# A nanobody against an Aureimonas DUF427 protein

The surface this nanobody covers is built from short strands and the loops beside them, with exposed valines and a methionine set among lysines and aspartates. It belongs to a DUF427 domain-containing protein from Aureimonas, and the sequence used may be just one domain of that protein. All structures and binding outcomes here are computational predictions, and none has been measured.

Target sequence: MTMSQSEQSVRVERAVGSVVVKHHDAVIAASKAALVVHGEREAPIYYLPRQDVYFEQMTAAELPGRGAPDDRSWFSVTASGGGLDHAAWVLRRPEGELAAVEGYVGFDPDKLSVMAD

Starting nanobody: QVQLVESGGGLVQAGGSLRLSCAASGFISEIILMAWYRQAPGKEREWVAAITGRNGITRYADSVKGRFTISRDNAKNTVYLQMNSLKPEDTAVYYCNVLAVTGSGRTYDYWGQGTQVTVSA

Here is the predicted structure of the unmutated complex.
């Protein structure tokens, strides 16, 4: 279970200011229209609109393992040394509160520098 | 179109201080993020500090926390790096980096040419 807490309260809010996602010195995404999701993981997860993402810094990735859930399309970062596997995603058919981030790209804060203003 | 000019580098003894400045010129609608990077001989360029354009949220690399302070003057489109308690391992070329929105409405990533900081033992 990716959400193991006894009662998960997922909330989606607009980020107040700009959000910048970087890997080392490479800008992966930067947006004034980001959403922030609480309750999906222990840390807040920022989602940025596709038009604000530099997809040339990433490549589509296959599912991260045999039998892995097919609940999102994964991306690996190839910029600035590359090899940062499965660092970004787009949720497939998000439901409930997460429907708000349909078409947005989520970023792993443990793998990428996510700086919210 | 946008140019970044670093200044304030030089030679200093260990324990000393320097203040770097980076002035951005050209048309800028909004600064999103300003940062300092450094590159020592034979090493990859590494991030040092960053400050956000609107609220001034700061972050620092662990190696400089408590010794370096990033700040800005938005009226002058200038970012500063105050470097205190300098160590020989701080010796590097320091680069200014600015992520900004310009006249086209697009966001661009700008880099300066760098300023040398040398810290003698």
């Amino acid at each position: 279970m990716t959400m193991s807490q006894s009662e998960q309260s997922v909330r989606v809010e607009r980020a107040v200011g700009s959000v910048v996602v970087k890997h080392h010195d490479a800008v992966i995404a930067a947006s004034k229209a980001a959403l922030v999701v609480h309750g999906e993981r222990e840390a807040p997860i920022y989602y940025l609109p596709r038009q604000d993402v530099y997809f040339e810094q990433m490549t589509a990735a296959e599912l991260p393992g045999r039998g892995a859930p097919d609940d999102r399309s994964w991306f690996s970062v190839t910029a600035s040394g590359g090899g940062l596997d499965h660092a970004a995603w787009v949720l497939r058919r998000p439901e409930g509160e997460l429907a708000a981030v349909e078409g947005y790209v989520g970023f792993d804060p443990d793998k990428l520098s996510v700086m919210a203003d | 179109q946008v140019q970044l000019v670093e200044s304030g580098g030089g030679l200093v003894q260990a324990g000393g201080s320097l203040r770097l400045s980076c002035a951005a010129s050209g048309f800028i609608s909004e600064i999103i993020l300003m940062a300092w990077y450094r590159q020592a001989p034979g090493k990859e360029r590494e991030w040092v500090a960053a400050i956000t354009g609107r609220n001034g949220i700061t972050r620092y690399a662990d190696s400089v926390k408590g010794r370096f302070t990033i700040s800005r003057d938005n009226a002058k489109n200038t970012v500063y790096l105050q470097m205190n308690s300098l160590k020989p391992e701080d010796t590097a070329v320091y680069y200014c980096n600015v992520l900004a929105v310009t006249g086209s409405g697009r966001t661009y990533d700008y880099w300066g040419q760098g300023t040398q900081v040398t810290v003698s033992a």

Numbering runs sequentially along each chain and follows no antibody scheme. In the starting model, CDR1 lies against target Ser18, Val20, Lys32 and Met115, while CDR2 gathers around Met115 and Asp117. CDR3 reaches target Val20, Lys22 and Val27, and the framework meets Lys22, His24 and Asp25. Each mutant is made from the running best, initially this design, and compared with it.

## Mutant 1: p.Leu99Trp

Binder Leu99, in CDR3, rests against target Val20. Tryptophan here is predicted to weaken binding greatly, and the starting design stays. The mutant cannot be placed on the target with confidence, so its contacts are unknown, but the indole may simply be too large for the space.

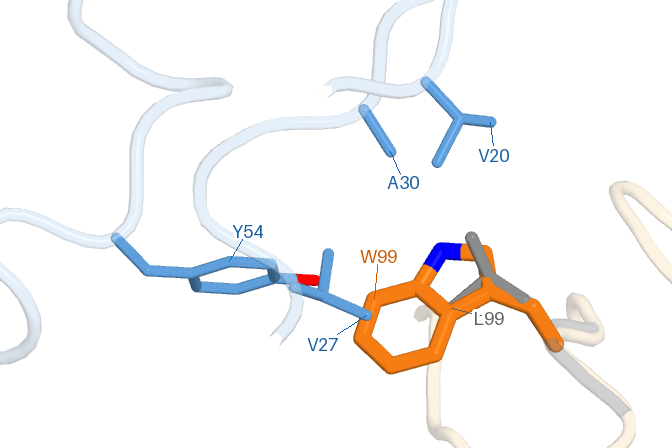
The mutant p.Leu99Trp is overlaid on the earlier pose near target Val20, Val27, Ala30 and Tyr54, with the old side chain gray, the new one orange and target residues blue. Throughout, dashed lines are the polar contacts of just the one model drawn; the text follows the consensus of the predictions, so the two can differ.

## Mutant 2: p.Asn55Tyr

In CDR2, binder Asn55 hydrogen-bonds to target Asp117 through its backbone and also bonds to that residue's main chain. With tyrosine, predicted affinity increases, and this becomes the running best. Tyr55 keeps the first bond and trades the second for packing against Asp117, while framework Tyr37 gains contact with target His24. The ring probably buries more surface than the small amide could.

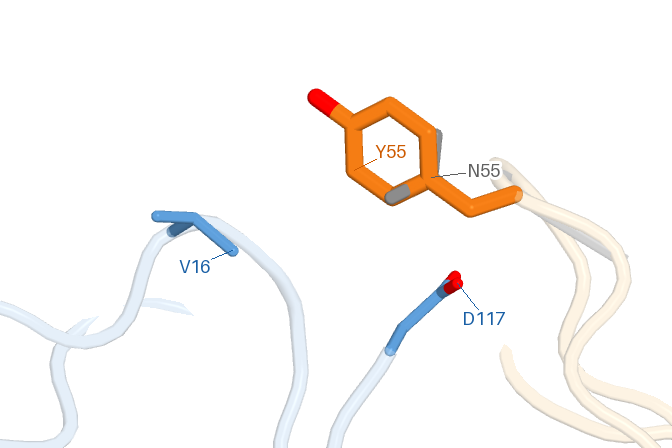
The mutation p.Asn55Tyr is shown with target Val16 and Asp117.

## Mutant 3: p.Ile32Leu

Binder Ile32 sits in CDR1, touching target Ser18. Its isomer leucine gives a predicted gain and is carried forward. The contact shifts to target Lys32, already the salt-bridge partner of binder Glu30. Leucine branches one carbon farther from the backbone, which may help it reach the lysine's aliphatic stem.

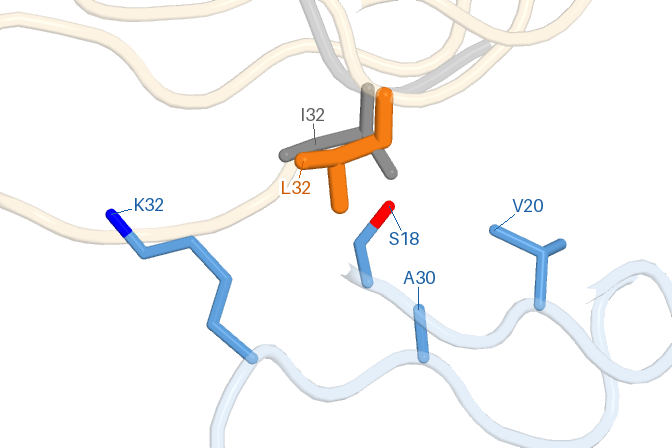
Target Ser18, Val20, Ala30 and Lys32 accompany p.Ile32Leu.

## Mutant 4: p.Leu33Arg

The next CDR1 residue, Leu33, lies against target Val20 and Met115. Arginine is far inferior by the predicted score and is dropped. No reliable pose emerges. A likely cause is the cost of burying a long, charged side chain on a hydrophobic patch, with target Lys22 nearby.

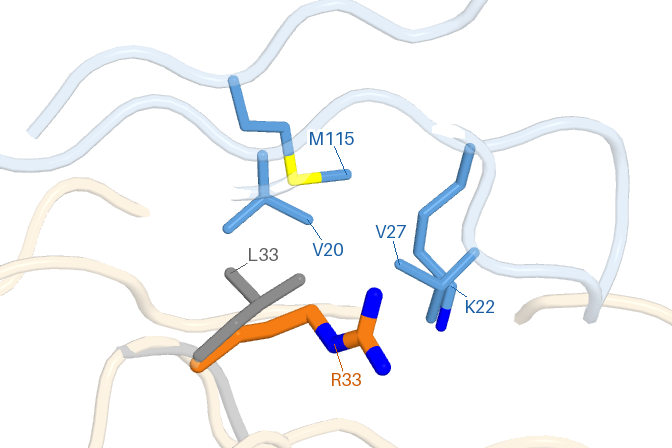
The mutant p.Leu33Arg is superimposed on the earlier pose beside target Val20, Lys22, Val27 and Met115.

## Mutant 5: p.Leu99Ile + p.Thr107Pro

In the running best, binder Leu99 contacts target Val20 and Val27, while Thr107, farther along CDR3, only grazes target Ala30 and Tyr54. The pair is predicted to strengthen binding, and both mutations are kept.

Ile99 holds the same valines. Pro107 settles on Ala30, and its backbone hydrogen-bonds to Tyr54. Binder Arg106 now also lies against Tyr54, and binder Leu32 gains target Ser18 and Val20, although Tyr37 loses its packing on target His24. Proline may steady the loop in a useful shape, but the credit cannot be divided between the mutations.

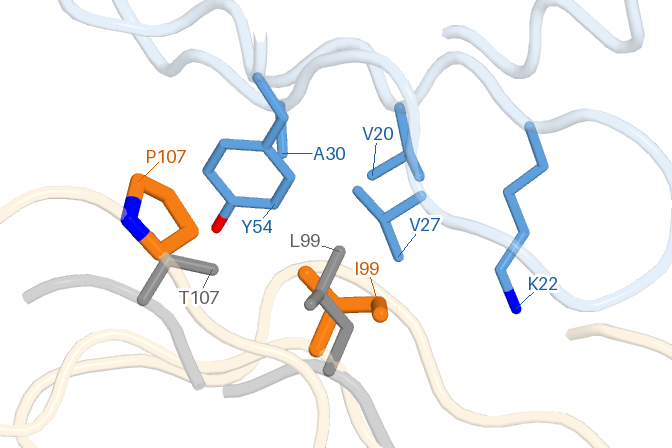
The pair p.Leu99Ile + p.Thr107Pro appears with target Val20, Lys22, Val27, Ala30 and Tyr54.

## Mutant 6: p.Tyr108Gly

Binder Tyr108, in CDR3, makes only glancing contact with target Tyr54. Removing its side chain increases predicted affinity, giving a new running best. Gly108 is just as peripheral, and the differences lie elsewhere: binder Arg106 packs against target Asp52 and binder Glu30 against target Lys32, while binder Leu32 leaves target Val20. Less bulk or a freer backbone may let CDR3 settle better.

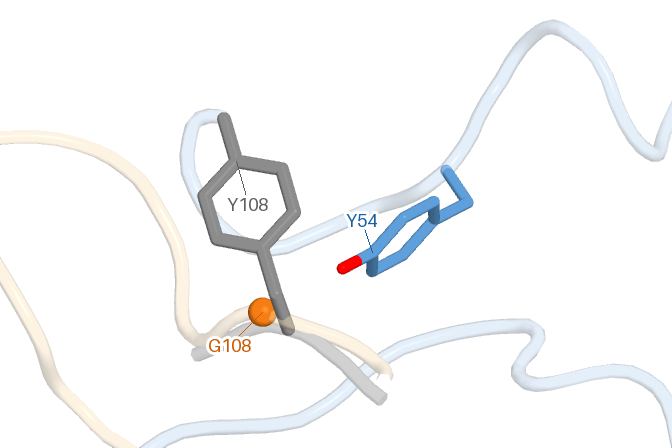
The site of p.Tyr108Gly is shown next to target Tyr54.

## Mutant 7: p.Asp109Tyr

Binder Asp109, also in CDR3, leans on target Val27. Tyrosine brings a predicted loss and is not kept. The ring retains Val27 and adds target Tyr54, but binder Ile99 loses target Lys22 and binder Arg106 loses its packing on Asp52. The extra bulk seems to win a local contact by displacing its neighbours.

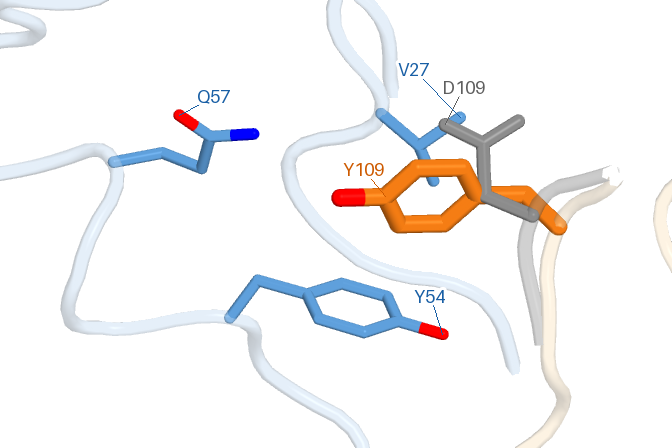
Target Val27, Tyr54 and Gln57 are drawn around p.Asp109Tyr.

## Mutant 8: p.Leu32Pro

Binder Leu32 now spans target Ser18 and Lys32. With proline, predicted affinity decreases sharply, so leucine stays. Pro32 reaches only Ser18. Binder Glu30 and Arg54 find new hydrogen bonds to target Ser18 and the Val16 backbone, respectively, but packing is lost in every CDR: Glu30 on target Lys32, Thr52 on Asp117 and Ile99 on Lys22. Proline's constrained backbone probably reshapes CDR1 and shifts how the nanobody sits.

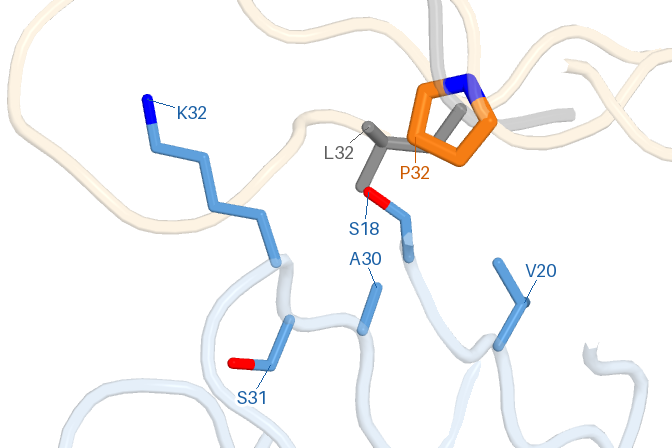
The mutation p.Leu32Pro is seen with target Ser18, Val20, Ala30, Ser31 and Lys32.

## Mutant 9: p.Arg106Glu

Binder Arg106 extends from CDR3 to lie along target Asp52 and Tyr54, hydrogen-bond to the Val53 backbone and form a salt bridge with Glu56. Reversing its charge is predicted to weaken binding severely, and arginine is retained. Glu106 merely brushes target Gln51 and Tyr54, and binder Glu30 and Ile99 lose their packing on the target's lysines. A carboxylate cannot donate the hydrogen bond and is presumably repelled by this acidic patch.

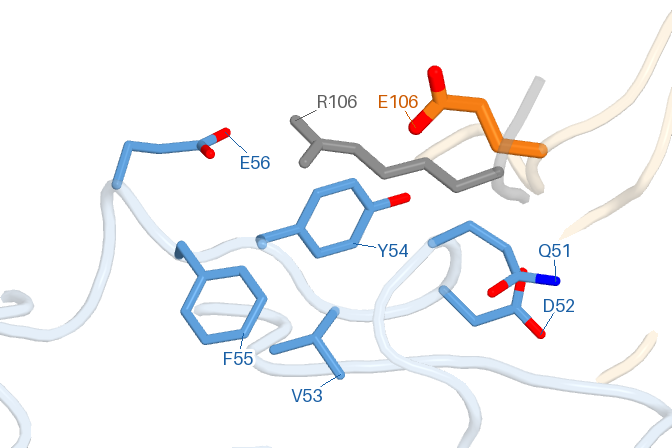
The mutation p.Arg106Glu is shown against the target stretch from Gln51 to Glu56.

## Mutant 10: p.Gly56Met

Binder Gly56, in CDR2, is at the very edge of contact with target Asp117. Methionine leaves predicted affinity essentially unchanged and is not adopted. It hardly reaches Asp117 either, and binder Tyr55 loses a contact with target Val16. The added side chain appears to have little to engage.

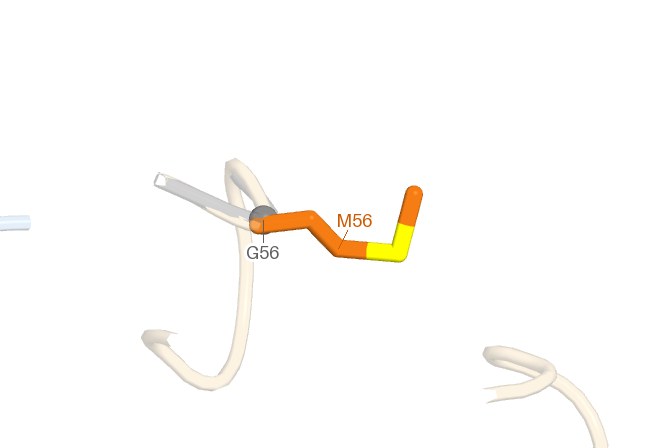
The mutation p.Gly56Met is shown with no target residue close enough to draw.

## Mutant 11: p.Ile99Tyr

Binder Ile99 nestles among target Val20, Lys22 and Val27. Tyrosine is inferior by the predicted score, and isoleucine remains. Tyr99 keeps the valines, adds target Ala30 and hydrogen-bonds to Tyr54, but gives up Lys22. In CDR1, Leu32 comes off target Ser18 and Lys32, and Glu30 stops packing on that lysine. Together with the tryptophan result, this suggests that an aromatic ring here is too bulky for the rest of the binder to seat well.

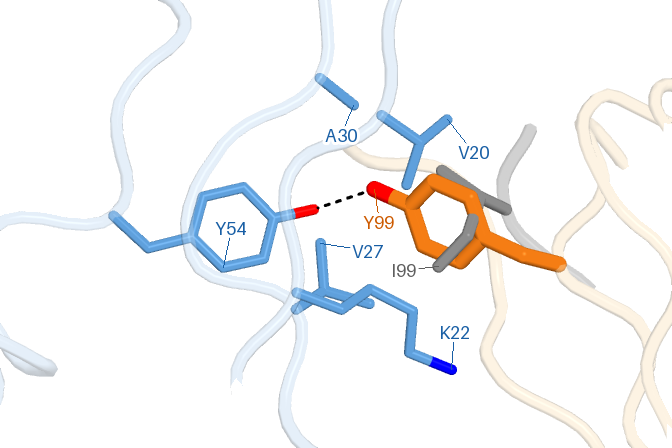
Target Val20, Lys22, Val27, Ala30 and Tyr54 are shown with p.Ile99Tyr.

## Mutant 12: p.Arg106Gln + p.Pro107Phe

Binder Arg106 engages target Asp52, Val53, Tyr54 and Glu56, while Pro107 touches Ala30 and bonds to Tyr54 through its backbone. Replacing both produces a large predicted loss, and neither mutation is kept. Gln106 finds no stable partner. Phe107 covers target Ala30 and Ser31 but lacks the Tyr54 hydrogen bond. Losing the charge and losing the proline's rigidity could each contribute.

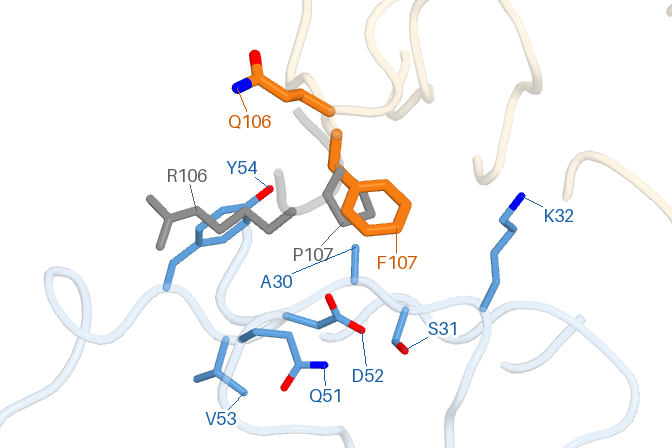
The pair p.Arg106Gln + p.Pro107Phe is drawn with target Ala30 to Lys32 and Gln51 to Tyr54.

## Mutant 13: p.Thr52Ser

In CDR2, binder Thr52 both touches and hydrogen-bonds to target Asp117. Serine is about level by the predicted score, so the running best stands. Ser52 preserves both interactions. Binder Arg59 gains a bond to the target Ala116 backbone, while Tyr55 loses target Val16. The hydroxyl appears to do the work, with the methyl group dispensable.

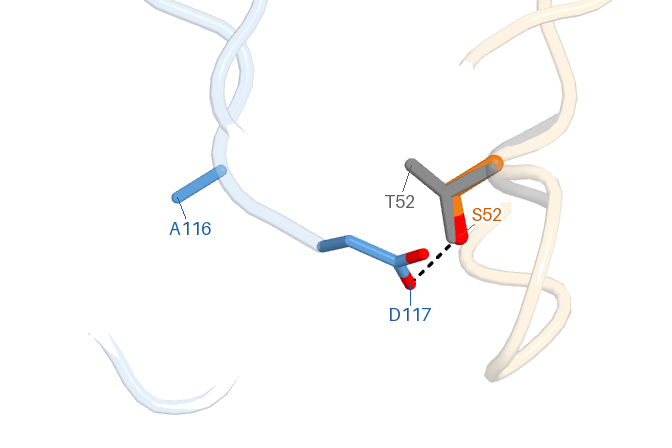
The mutation p.Thr52Ser is shown beside target Ala116 and Asp117.

## Mutant 14: p.Ile99Met + p.Arg106Lys

Binder Ile99 contacts target Val20, Lys22 and Val27, and Arg106 runs along target Asp52, Val53, Tyr54 and Glu56. Predicted affinity decreases with these conservative swaps, and both are discarded. Met99 keeps the valines but loses Lys22. Lys106 preserves the packing and the Val53 hydrogen bond, yet misses the Glu56 salt bridge, perhaps because it is shorter and lacks the broad guanidinium group. Either lost contact could explain the result.

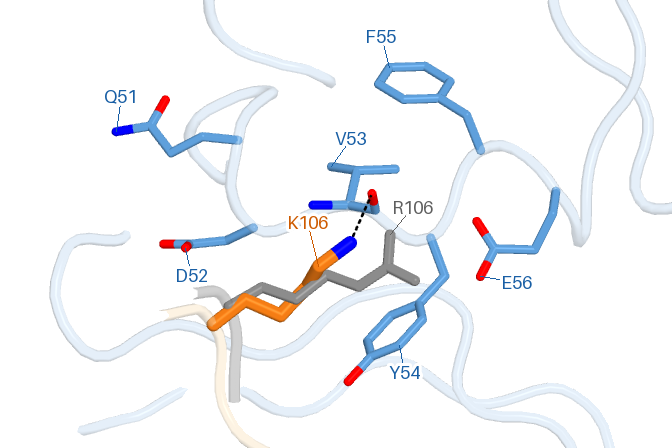
Of this pair, p.Arg106Lys is shown, with target Gln51 to Glu56.

## Mutant 15: p.Ile57Leu

Binder Ile57, in CDR2, rests on target Asp117. Leucine makes no appreciable difference to predicted binding, and isoleucine stays. The same contact forms, suggesting that this position is indifferent to where the side chain branches.

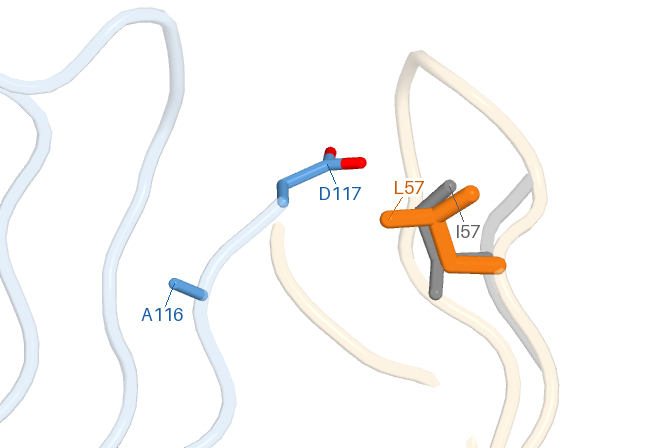
Target Ala116 and Asp117 are drawn with p.Ile57Leu.

## Mutant 16: p.Thr52His + p.Ile99Met

Binder Thr52 hydrogen-bonds to target Asp117, and Ile99 sits among target Val20, Lys22 and Val27. This combination is predicted to weaken binding drastically and is set aside. No dependable pose is found. Because Met99 still allowed a pose in mutant 14, suspicion falls on histidine crowding Asp117, although neither mutation is tested alone.

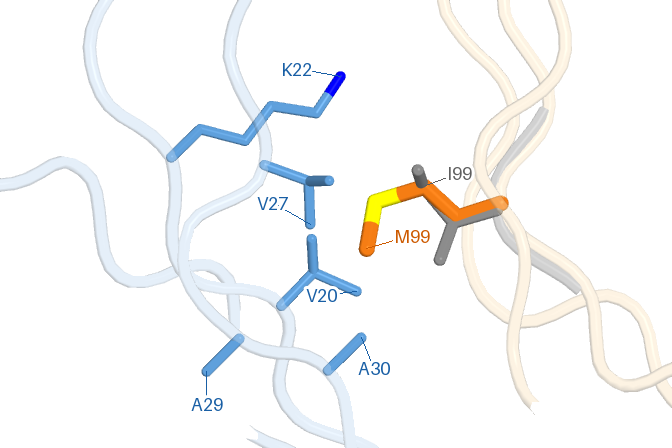
The mutant is overlaid on the earlier pose to show p.Ile99Met with target Val20, Lys22, Val27, Ala29 and Ala30.

## Mutant 17: p.Leu33Ile + p.Arg106Asp

Binder Leu33 covers target Val20 and Met115, while Arg106 occupies the acidic patch around target Asp52 and Glu56. The predicted loss is large, and the running best is unchanged. Ile33 keeps both of leucine's partners, whereas Asp106 loses arginine's interactions and puts a negative charge close to Asp52. Binder Glu30 also stops packing on target Lys32, and Ile99 on Val20. Repulsion is the likelier cause, given mutant 9, but a cost from Ile33 cannot be excluded.

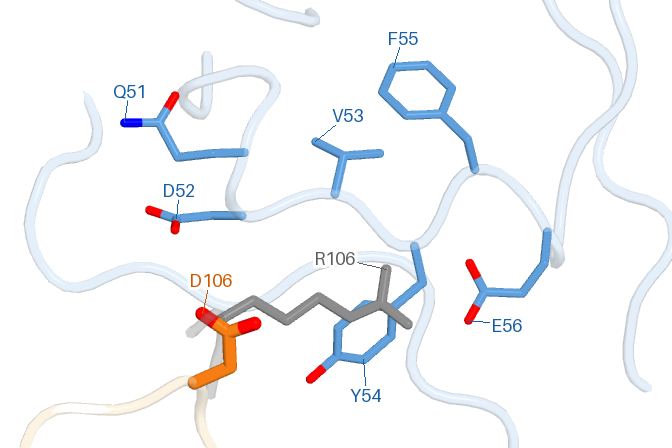
From this pair, p.Arg106Asp is shown facing target Gln51 to Glu56.

## The best design and what the target wants

The overall best is mutant 6, which carries p.Ile32Leu + p.Asn55Tyr + p.Leu99Ile + p.Thr107Pro + p.Tyr108Gly. Its predicted binding is far stronger than that of the starting nanobody, and its interface is modelled with confidence.

Final nanobody: QVQLVESGGGLVQAGGSLRLSCAASGFISEILLMAWYRQAPGKEREWVAAITGRYGITRYADSVKGRFTISRDNAKNTVYLQMNSLKPEDTAVYYCNVIAVTGSGRPGDYWGQGTQVTVSA

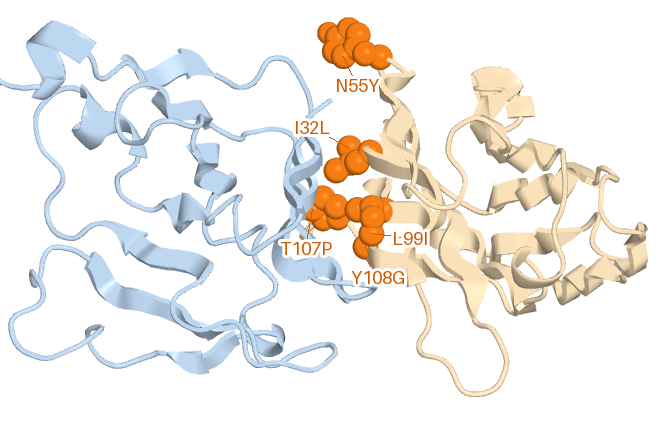
The final complex has the target in pale blue, the binder in pale orange and the side chains that differ from the start as orange spheres.

Over target Val20, Val27 and Met115, the predictions favor medium-sized aliphatic side chains, namely leucine at binder position 33 and isoleucine at 99. In CDR1 they favor Leu32, which reaches target Lys32 alongside the salt bridge from binder Glu30. At the acidic patch of target Asp52 and Glu56 they favor binder Arg106, as every mutant replacing it fares worse, with Pro107 and Gly108 following it in the loop.

Around target Asp117, the models prefer a small hydroxyl-bearing residue at binder position 52 and tyrosine at 55, while 56 and 57 tolerate the swaps tried. Binder Tyr37 and Asn97 hydrogen-bond to target Lys22, and binder Arg45 and Trp111 meet target Asp25, but these positions remain untested.

The predictions argue against arginine at binder position 33, proline at 32, negative charge at 106, and bulky aromatics at 99 or 109, where even a new contact can come at the expense of the packing around it.